Supplementary Note: Sequence Changes in an Antibody Fv Directed at a Clostridium CarD-Family Regulator

The starting design is an antibody Fv, a paired VH and VL, placed against a transcriptional regulator of the CarD family from Clostridium. Residues are numbered sequentially along each chain as shown, not by an antibody numbering scheme.

Target: MFKVDEYIMCARNGVCRVIDIVVPDIKRDNNSSEYYKLQPVYDNKSIVYIPVNSDKIIMRELISKEKAKDLINNINLIEDLSFADDKVREQKYKEIIHTYKCKELIKIVKTLYSKKKKSSVEKSRNTTIDNKYLKVAEDYLLGELSISLDISKEEVENYIVESMKRYA

Starting design: VH: EVQLQQSGPVLVKPGASVKISCKASGYNSTKSDTHWVRQSNGKSLEWIGRIMPETGRKSYKHNFKDKASLTVDKSSSTAYMELHSLTSEDSAVYYCARFFNDYWGQGTTLTVSS VL: QAVVTQESALTTSPGETVTLTCRSSTGPIDVDQLPNWVQEKPDHLFTGLIAGNGRRAPGVPARFSGSLIGDKAALTITGAQTEDEAIYFCALRYDTHWVFGGGTKLTVL

Modelled complex:
């Protein structure tokens, strides 16, 4: 059970802060359930209520600071993505994103940062599809790592890029 | 192009508070950190702290935790640093920066005179 | 408390390659310390040179490059020019805080 003021990953909502744990009005069920009152960190105009015992929505603790450092420092061990055609690529991107896991999301980010580096040498560019899913993966991954490492998204991006360079 | 415009020089007495502004233009300041740095009379640069505008989260160097207060106004793309309980040792030029890319403000000279 | 150490002064000549170094008191510099390089010219004109990912800031000449060499961070100027005479600061990240070095005054004669 998450605590008030804790940060969690919540599917589709991204990183959220637990604002409160509430029992809503008795509109349907007398066996009242507790709800997390969540505020998405990067969209602070929104409030989201999710049942504490929901099994429909992925809710998890953030990656620890130590595991975040390990993930980035060992980026060379993360599998590269490669695909025969665009439809398989897009479907795989969707599958990866819907895990909401750092170890999975970083596969998209690593692959497309490497492709971007190649484009400065070989004139290869990320496609519109690549850019779309890179932005989504970055939003989730950099957003979570930023909170866990207590540094900015820009600093996380620089850290990832520097780690990639060390093993290039 | 990208610019960071700081408020003008300030002369105050010991014990006062001041608020220095840093207005950003030419980039999306709602997504980029603002860092604050000072240089005292030809000495090394001191990092004071930074504010992450998307979350409002802040980090301060230990000796500035009670000295400085960082805020941002997203609607005006302006970052602020308030300095408290000033002494003559706080006399310096204070800079805002989009620190790790390229752009520094022109500096704000603070003079604390008895 | 971490200390960042740089050469106090270096002298070079136009056309020469010069390397400025940046050392951490806590040990060898790691990738998460994200060395950054900043130039100060007369009248307190500060310009970012090299970001923590090694990217040159817009308008910075290609002769400037950043790297990790041994235990240290390095700023290399390949083919120094007279306008490169300046003070160069490095900054290192320690978790959530940053520490500047004392700066290196580069003279180009």
């Amino acid at each position: 059970m998450f605590k008030v003021d804790e940060y969690i990953m919540c599917a589709r909502n991204g990183v959220c802060r637990v604002i409160d744990i509430v029992v809503p009005d008795i509109k349907r069920d007398n066996n009242s359930s507790e709800y997390y009152k969540l505020q998405p960190v990067y969209d602070n105009k929104s409030i989201v209520y999710i049942p504490v015992n929901s099994d429909k929505i992925i809710m998890r603790e953030l990656i620890s600071k130590e595991k975040a450092k390990d993930l980035i420092n060992n980026i060379n061990l993360i599998e590269d993505l490669s695909f025969a055609d665009d439809k398989v690529r897009e479907q795989k991107y969707k599958e990866i994103i819907h895990t909401y896991k750092c170890k999975e999301l970083i596969k998209i980010v690593k692959t497309l940062y490497s492709k971007k580096k190649k484009s400065s040498v070989e004139k290869s560019r990320n496609t519109t599809i690549d850019n779309k899913y890179l932005k989504v993966a970055e939003d989730y991954l950099l957003g979570e790592l930023s909170i866990s490492l207590d540094i900015s998204k820009e600093e996380v991006e620089n850290y990832i890029v520097e780690s990639m360079k060390r093993y290039a | 192009e990208v610019q960071l415009q700081q408020s003008g020089p300030v002369l105050v007495k010991p014990g006062a508070s001041v608020k220095i502004s840093c207005k950003a233009s030419g980039y999306n300041s709602t997504k980029s950190d603002t860092h604050w740095v000072r240089q005292s009379n030809g000495k090394s640069l001191e990092w004071i702290g930074r504010i992450m505008p998307e979350t409002g989260r802040k980090s301060y160097k230990h000796n500035f935790k009670d000295k400085a207060s960082l805020t941002v106004d997203k609607s005006s793309s302006t970052a602020y640093m308030e300095l408290h309980s000033l002494t003559s040792e706080d006399s310096a030029v204070y800079y805002c920066a989009r620190f790790f890319n390229d752009y520094w403000g022109q500096g704000t000279t603070l003079t604390v005179s008895s | 408390q971490a200390v960042v150490t740089q050469e106090s002064a270096l002298t070079t000549s136009p056309g020469e390659t010069v390397t400025l170094t940046c050392r951490s008191s806590t040990g060898p510099i790691d990738v998460d310390q994200l060395p950054n390089w900043v130039q100060e010219k007369p009248d307190h004109l500060f310009t970012g040179l090299i970001a923590g990912n090694g990217r040159r800031a817009p308008g910075v000449p290609a002769r400037f490059s950043g790297s990790l060499i041994g235990d240290k961070a390095a700023l290399t100027i390949t083919g120094a020019q007279t306008e490169d005479e300046a003070i160069y600061f490095c900054a290192l990240r320690y978790d959530t805080h940053w520490v500047f070095g004392g700066g290196t005054k580069l003279t180009v004669l």

All structures here are computed, and the outcomes come from predicted interface scores, not from measured affinities. Whether any of these designs binds in reality is unknown.

In the starting model, the Fv sits on a largely helical face of the target, with a strand and nearby loops at its edge. The second heavy-chain loop, CDR-H2, does much of the work. VH R50 and R57 form salt bridges with target E155 and D150, VH M52 rests on I151 and S152, and VH E54 pairs with K153. VH D33 in CDR-H1 hydrogen-bonds to S152. On the other side, VL V31 and L34 in CDR-L1 lie against the helix bearing Y159, VL N53 in CDR-L2 reaches N158, and VL D95 in CDR-L3 forms a salt bridge with K65. Each variant below is made from the running best and compared with it.

1. The VH M52W variant is predicted to show far weaker binding than the running best, which is still the starting design. M52 sits in CDR-H2, where its flexible, apolar side chain contacts target I151 and S152. With tryptophan there, the model no longer settles on a docked position, so no replacement contacts can be read. A likely reason is size: the indole is much bulkier than the methionine side chain it replaces. The change is not carried forward.

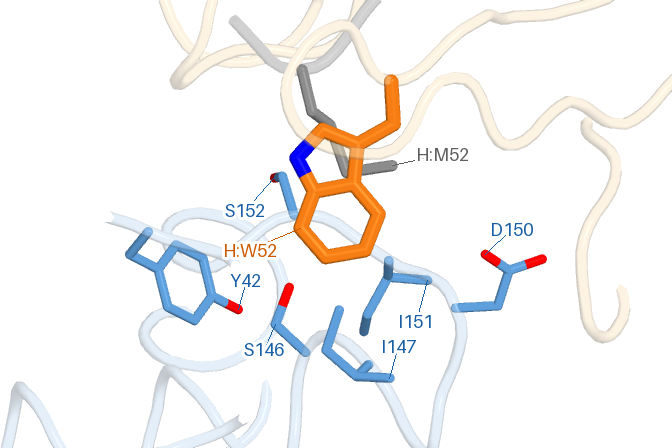
Close-up of VH M52W, with the old side chain in gray, the new one in orange and target residues Y42, S146, I147, D150, I151 and S152 in blue. Throughout, dashed lines are the polar contacts of just the one model drawn; the discussion ignores those that don't recur across predictions.

2. The VH R57D mutation is predicted to compromise affinity for the target severely. R57, also in CDR-H2, hydrogen-bonds to target Y7, lies against I147 and forms a salt bridge with D150. Aspartate reverses the charge, and the prediction loses its defined docking. The probable cause is that an attraction to D150 becomes a repulsion between two acids. The starting design remains the running best.

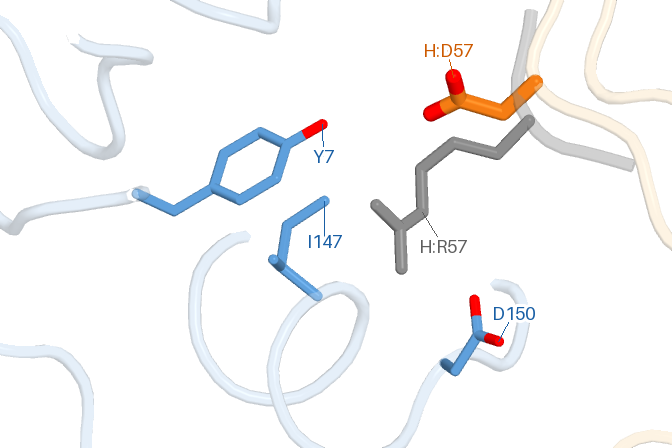
Close-up of VH R57D, the variant laid onto the earlier design's pose, with target residues Y7, I147 and D150.

3. Should VL R93G be made, recognition of the target will, by prediction, deteriorate sharply. R93 is in CDR-L3 and its side chain lies along target I151. Glycine has no side chain to offer in its place, and the modelled complex becomes uncertain. Losing that contact may contribute, but one contact does not obviously account for so large a drop. The change is set aside.

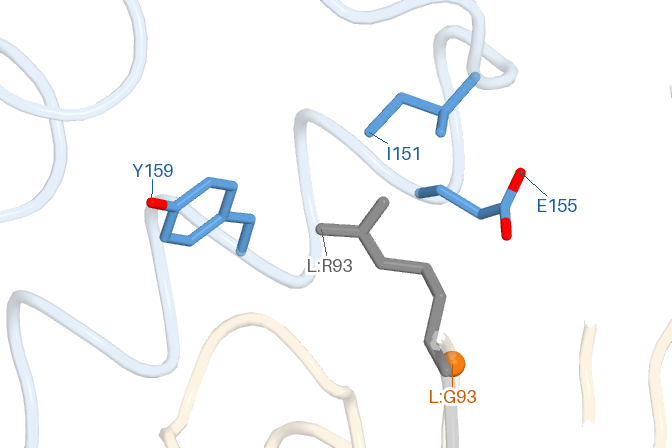
Close-up of VL R93G, the variant laid onto the earlier design's pose, with target residues I151, E155 and Y159.

4. Under VH R57F, the predicted affinity of this binder moves far downward. This is the CDR-H2 position of the second variant, now given an aromatic, uncharged side chain. Phenylalanine could in principle lie against I147, but it cannot form the salt bridge with D150 or the hydrogen bond to Y7, and again no dependable docked position emerges. Aspartate and phenylalanine share one deficit, the missing positive charge, which is the simplest inference for both results. The starting design stays in place.

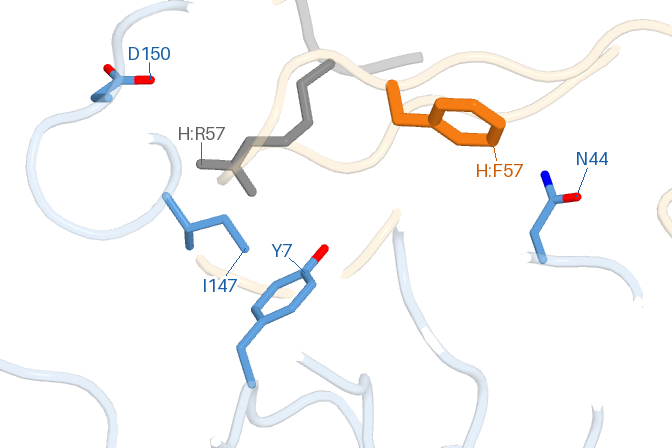
Close-up of VH R57F, with target residues Y7, N44, I147 and D150.

5. For the VL V31D variant, the interface with the target is expected to bind much worse. V31 is a small apolar residue in CDR-L1, in contact with target Y159, E162 and R166. With aspartate the model finds no reliable placement. The new negative charge probably sits poorly beside E162, and the apolar contact with Y159 is given up; the nearby R166 evidently does not compensate in the prediction. The change is dropped.

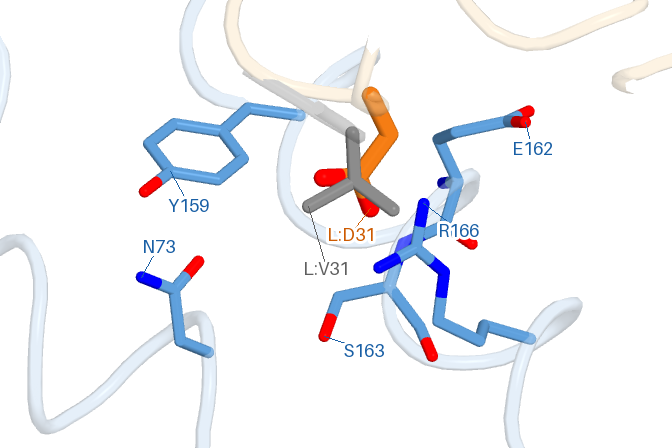
Close-up of VL V31D, the variant laid onto the earlier design's pose, with target residues N73, Y159, E162, S163 and R166.

6. With VH F99S in place, the binder is predicted to outperform the running best. F99 is in CDR-H3 and has no steady contact with the target. Serine at this position hydrogen-bonds to target E154, a plausible gain from swapping an idle apolar group for a small polar one. Around it, VH R98 loses its salt bridge with E154, while VH R57 adds a hydrogen bond to the backbone of I147 and VH F100 reaches N158. VH K31 also moves out of range of the like-charged K135. This variant becomes the running best.

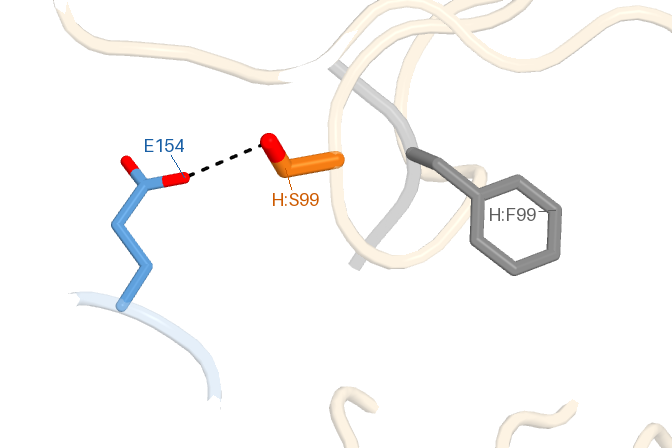
Close-up of VH F99S, with target residue E154.

7. The VH F100L variant is predicted to show weaker binding than the running best, the design carrying S99. F100, the next residue in CDR-H3, lies across target E154, E155 and N158. Leucine keeps no steady contact with any of them, and the salt bridge between VH E54 and K153 disappears as well. The likely reason is that leucine is smaller than phenylalanine and lacks its flat aromatic surface. The change is not kept.

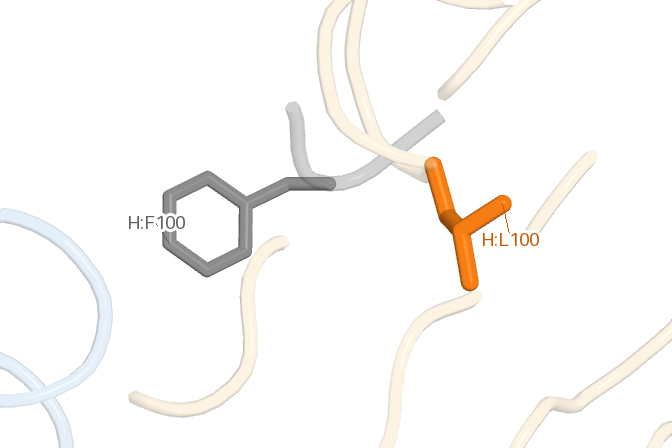
Close-up of VH F100L, the old binder laid onto the new pose, with no target residue close enough to be drawn.

8. The VH D33Y mutation is predicted to compromise affinity for the target severely. D33, in CDR-H1, hydrogen-bonds to target S152, although it also sits near the like-charged E155. Tyrosine removes that unfavorable proximity of charges, yet the model cannot place the complex with confidence. Its much larger side chain probably does not fit where the short aspartate does. The S99 design remains the running best.

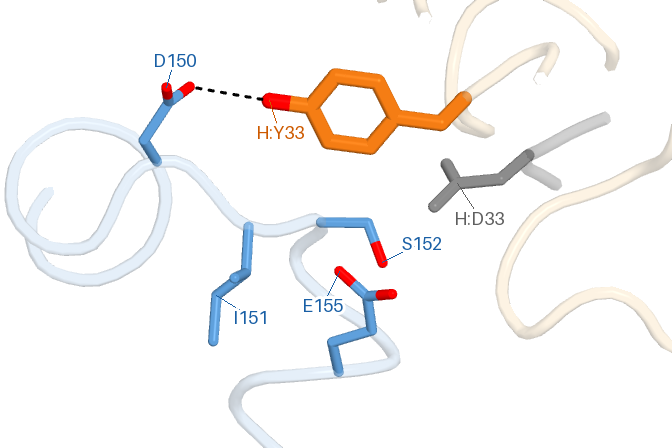
Close-up of VH D33Y, with target residues D150, I151, S152 and E155.

9. Should VL G54S be made, recognition of the target will, by prediction, improve. G54 is in CDR-L2 and only grazes target E162 and K165. Serine hydrogen-bonds to both. The inference is simple: a small hydroxyl group suits a spot lined by charged side chains, where glycine has no side chain to use. The running best now carries VH S99 and VL S54.

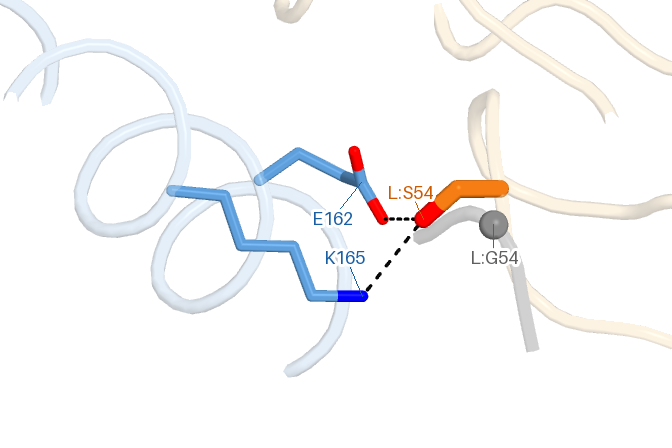
Close-up of VL G54S, with target residues E162 and K165.

10. Under VL L34K, the predicted affinity of this binder moves downward. L34, in CDR-L1, lies against target E155, N158 and Y159. Lysine gains hydrogen bonds to N158 and to the backbone of E155 and still touches E155, while VL V31 picks up R166. What it gives up is the contact with Y159, so the loss of apolar contact with that ring may outweigh the new polar ones. The change is left out.

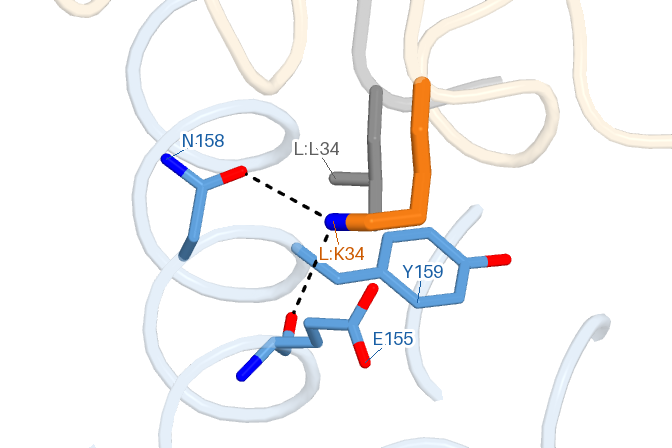
Close-up of VL L34K, with target residues E155, N158 and Y159.

11. For the variant pairing VH E54D with VH F100S, the interface with the target is expected to bind about as well as before. In CDR-H2, the shorter aspartate keeps contact with Y42 but loses the salt bridge with K153. In CDR-H3, serine retains only a marginal touch on E154. VH M52 and T55 also lose contacts, while VH D33 gains one with S152 and VL V31 one with R166. The contacts do not explain why the result holds level, and the two changes cannot be judged separately. Neither is carried forward.

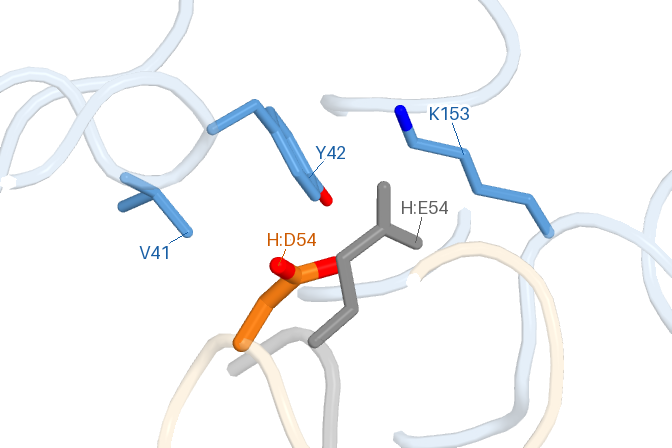
Close-up of VH E54D, with target residues V41, Y42 and K153.

12. With VH F100Y in place, the binder is predicted to match the running best roughly. Tyrosine keeps the contacts with E154 and N158, loses the one with E155 and adds a hydrogen bond to the backbone of E154. Keeping an aromatic ring probably preserves most of what phenylalanine provides. The running best is unchanged.

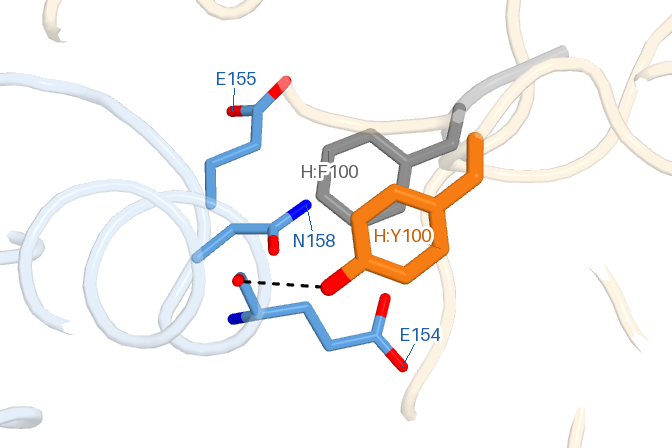
Close-up of VH F100Y, with target residues E154, E155 and N158.

13. The variant pairing VH T55N with VL D32G is predicted to show stronger binding than the running best. In CDR-H2, T55 touches target V41 and Y42; asparagine keeps Y42 and exchanges V41 for I147. In CDR-L1, D32 lies against Y159, which glycine merely brushes. VH M52 gains contact with D150 and the backbone of VL A51 hydrogen-bonds to N158, whereas the salt bridges from VH E54 to K153 and from VL D30 to R166 are lost. Since the changes arrive together, neither can be credited alone. Both enter the running best.

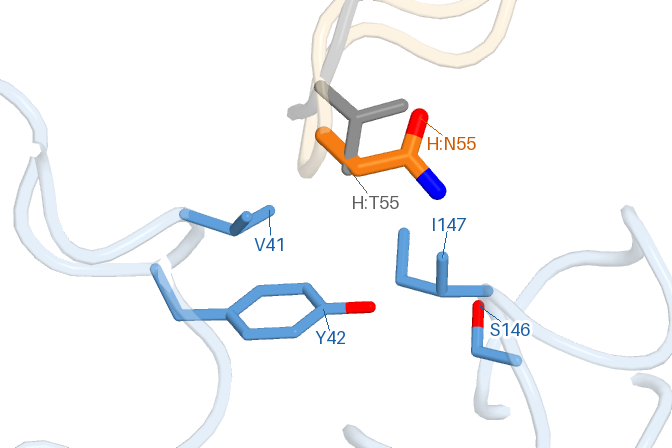
Close-up of VH T55N, with target residues V41, Y42, S146 and I147.

14. The VL R55K mutation is predicted to spare affinity for the target, leaving it about level. R55, in CDR-L2, makes only slight contact with N158 and E162, and lysine does the same. The swap preserves the positive charge at a marginal position, which fits the small effect. The change is not adopted.

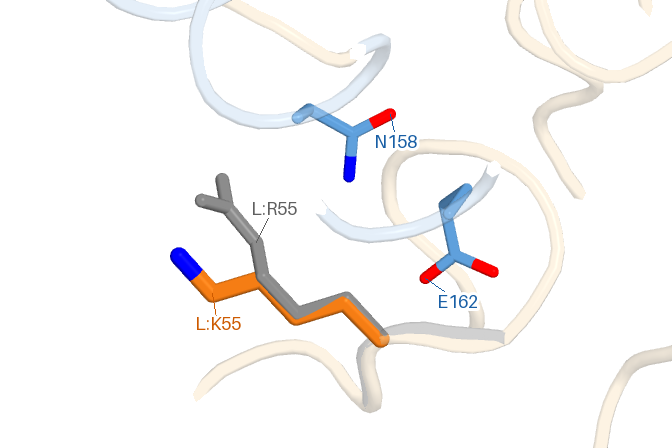
Close-up of VL R55K, with target residues N158 and E162.

The overall best is therefore the design with VH T55N and F99S and VL D32G and G54S, predicted to be far better than the starting design.

Final design: VH: EVQLQQSGPVLVKPGASVKISCKASGYNSTKSDTHWVRQSNGKSLEWIGRIMPENGRKSYKHNFKDKASLTVDKSSSTAYMELHSLTSEDSAVYYCARSFNDYWGQGTTLTVSS VL: QAVVTQESALTTSPGETVTLTCRSSTGPIDVGQLPNWVQEKPDHLFTGLIAGNSRRAPGVPARFSGSLIGDKAALTITGAQTEDEAIYFCALRYDTHWVFGGGTKLTVL

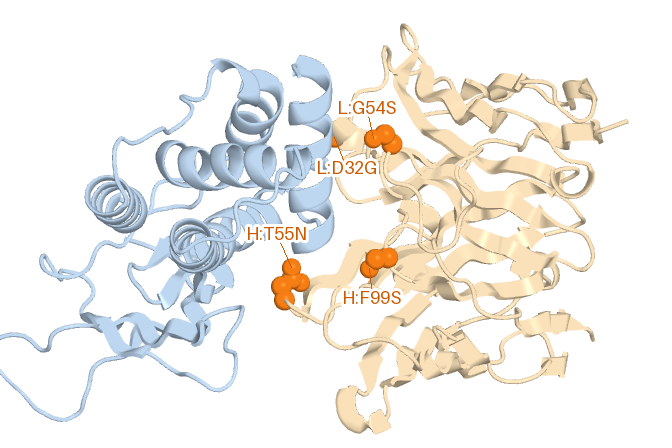
The whole final complex, with the target in pale blue, the binder in pale orange and the side chains that differ from the start as orange spheres.

What this target wants from a binder, as far as the predictions favor it, is charge matched to its acidic loop and helix, and apolar side chains against Y159. At VH 57, arginine is favored beside D150; neither an acid nor an uncharged aromatic replaces it. VH 52 favors methionine over bulky tryptophan, and VH 33 favors a short aspartate near S152 over tyrosine. VH 99 gains from a small polar serine facing E154. VH 100 seems to prefer an aromatic ring, phenylalanine or tyrosine, over leucine, though serine holds level when paired with VH E54D, so this preference is not firm.

On the light chain, VL 31 favors a small apolar residue over an acid beside E162, and VL 34 favors leucine over lysine next to Y159. Arginine at VL 93 is worth keeping, though its contacts only partly show why. Serine at VL 54 suits E162 and K165, while VL 55 accepts either arginine or lysine. VH N55 and VL G32 are favored only as a pair. The main things to avoid are added negative charge near D150 or E162, and large side chains at the seemingly tight VH 33 and 52 positions.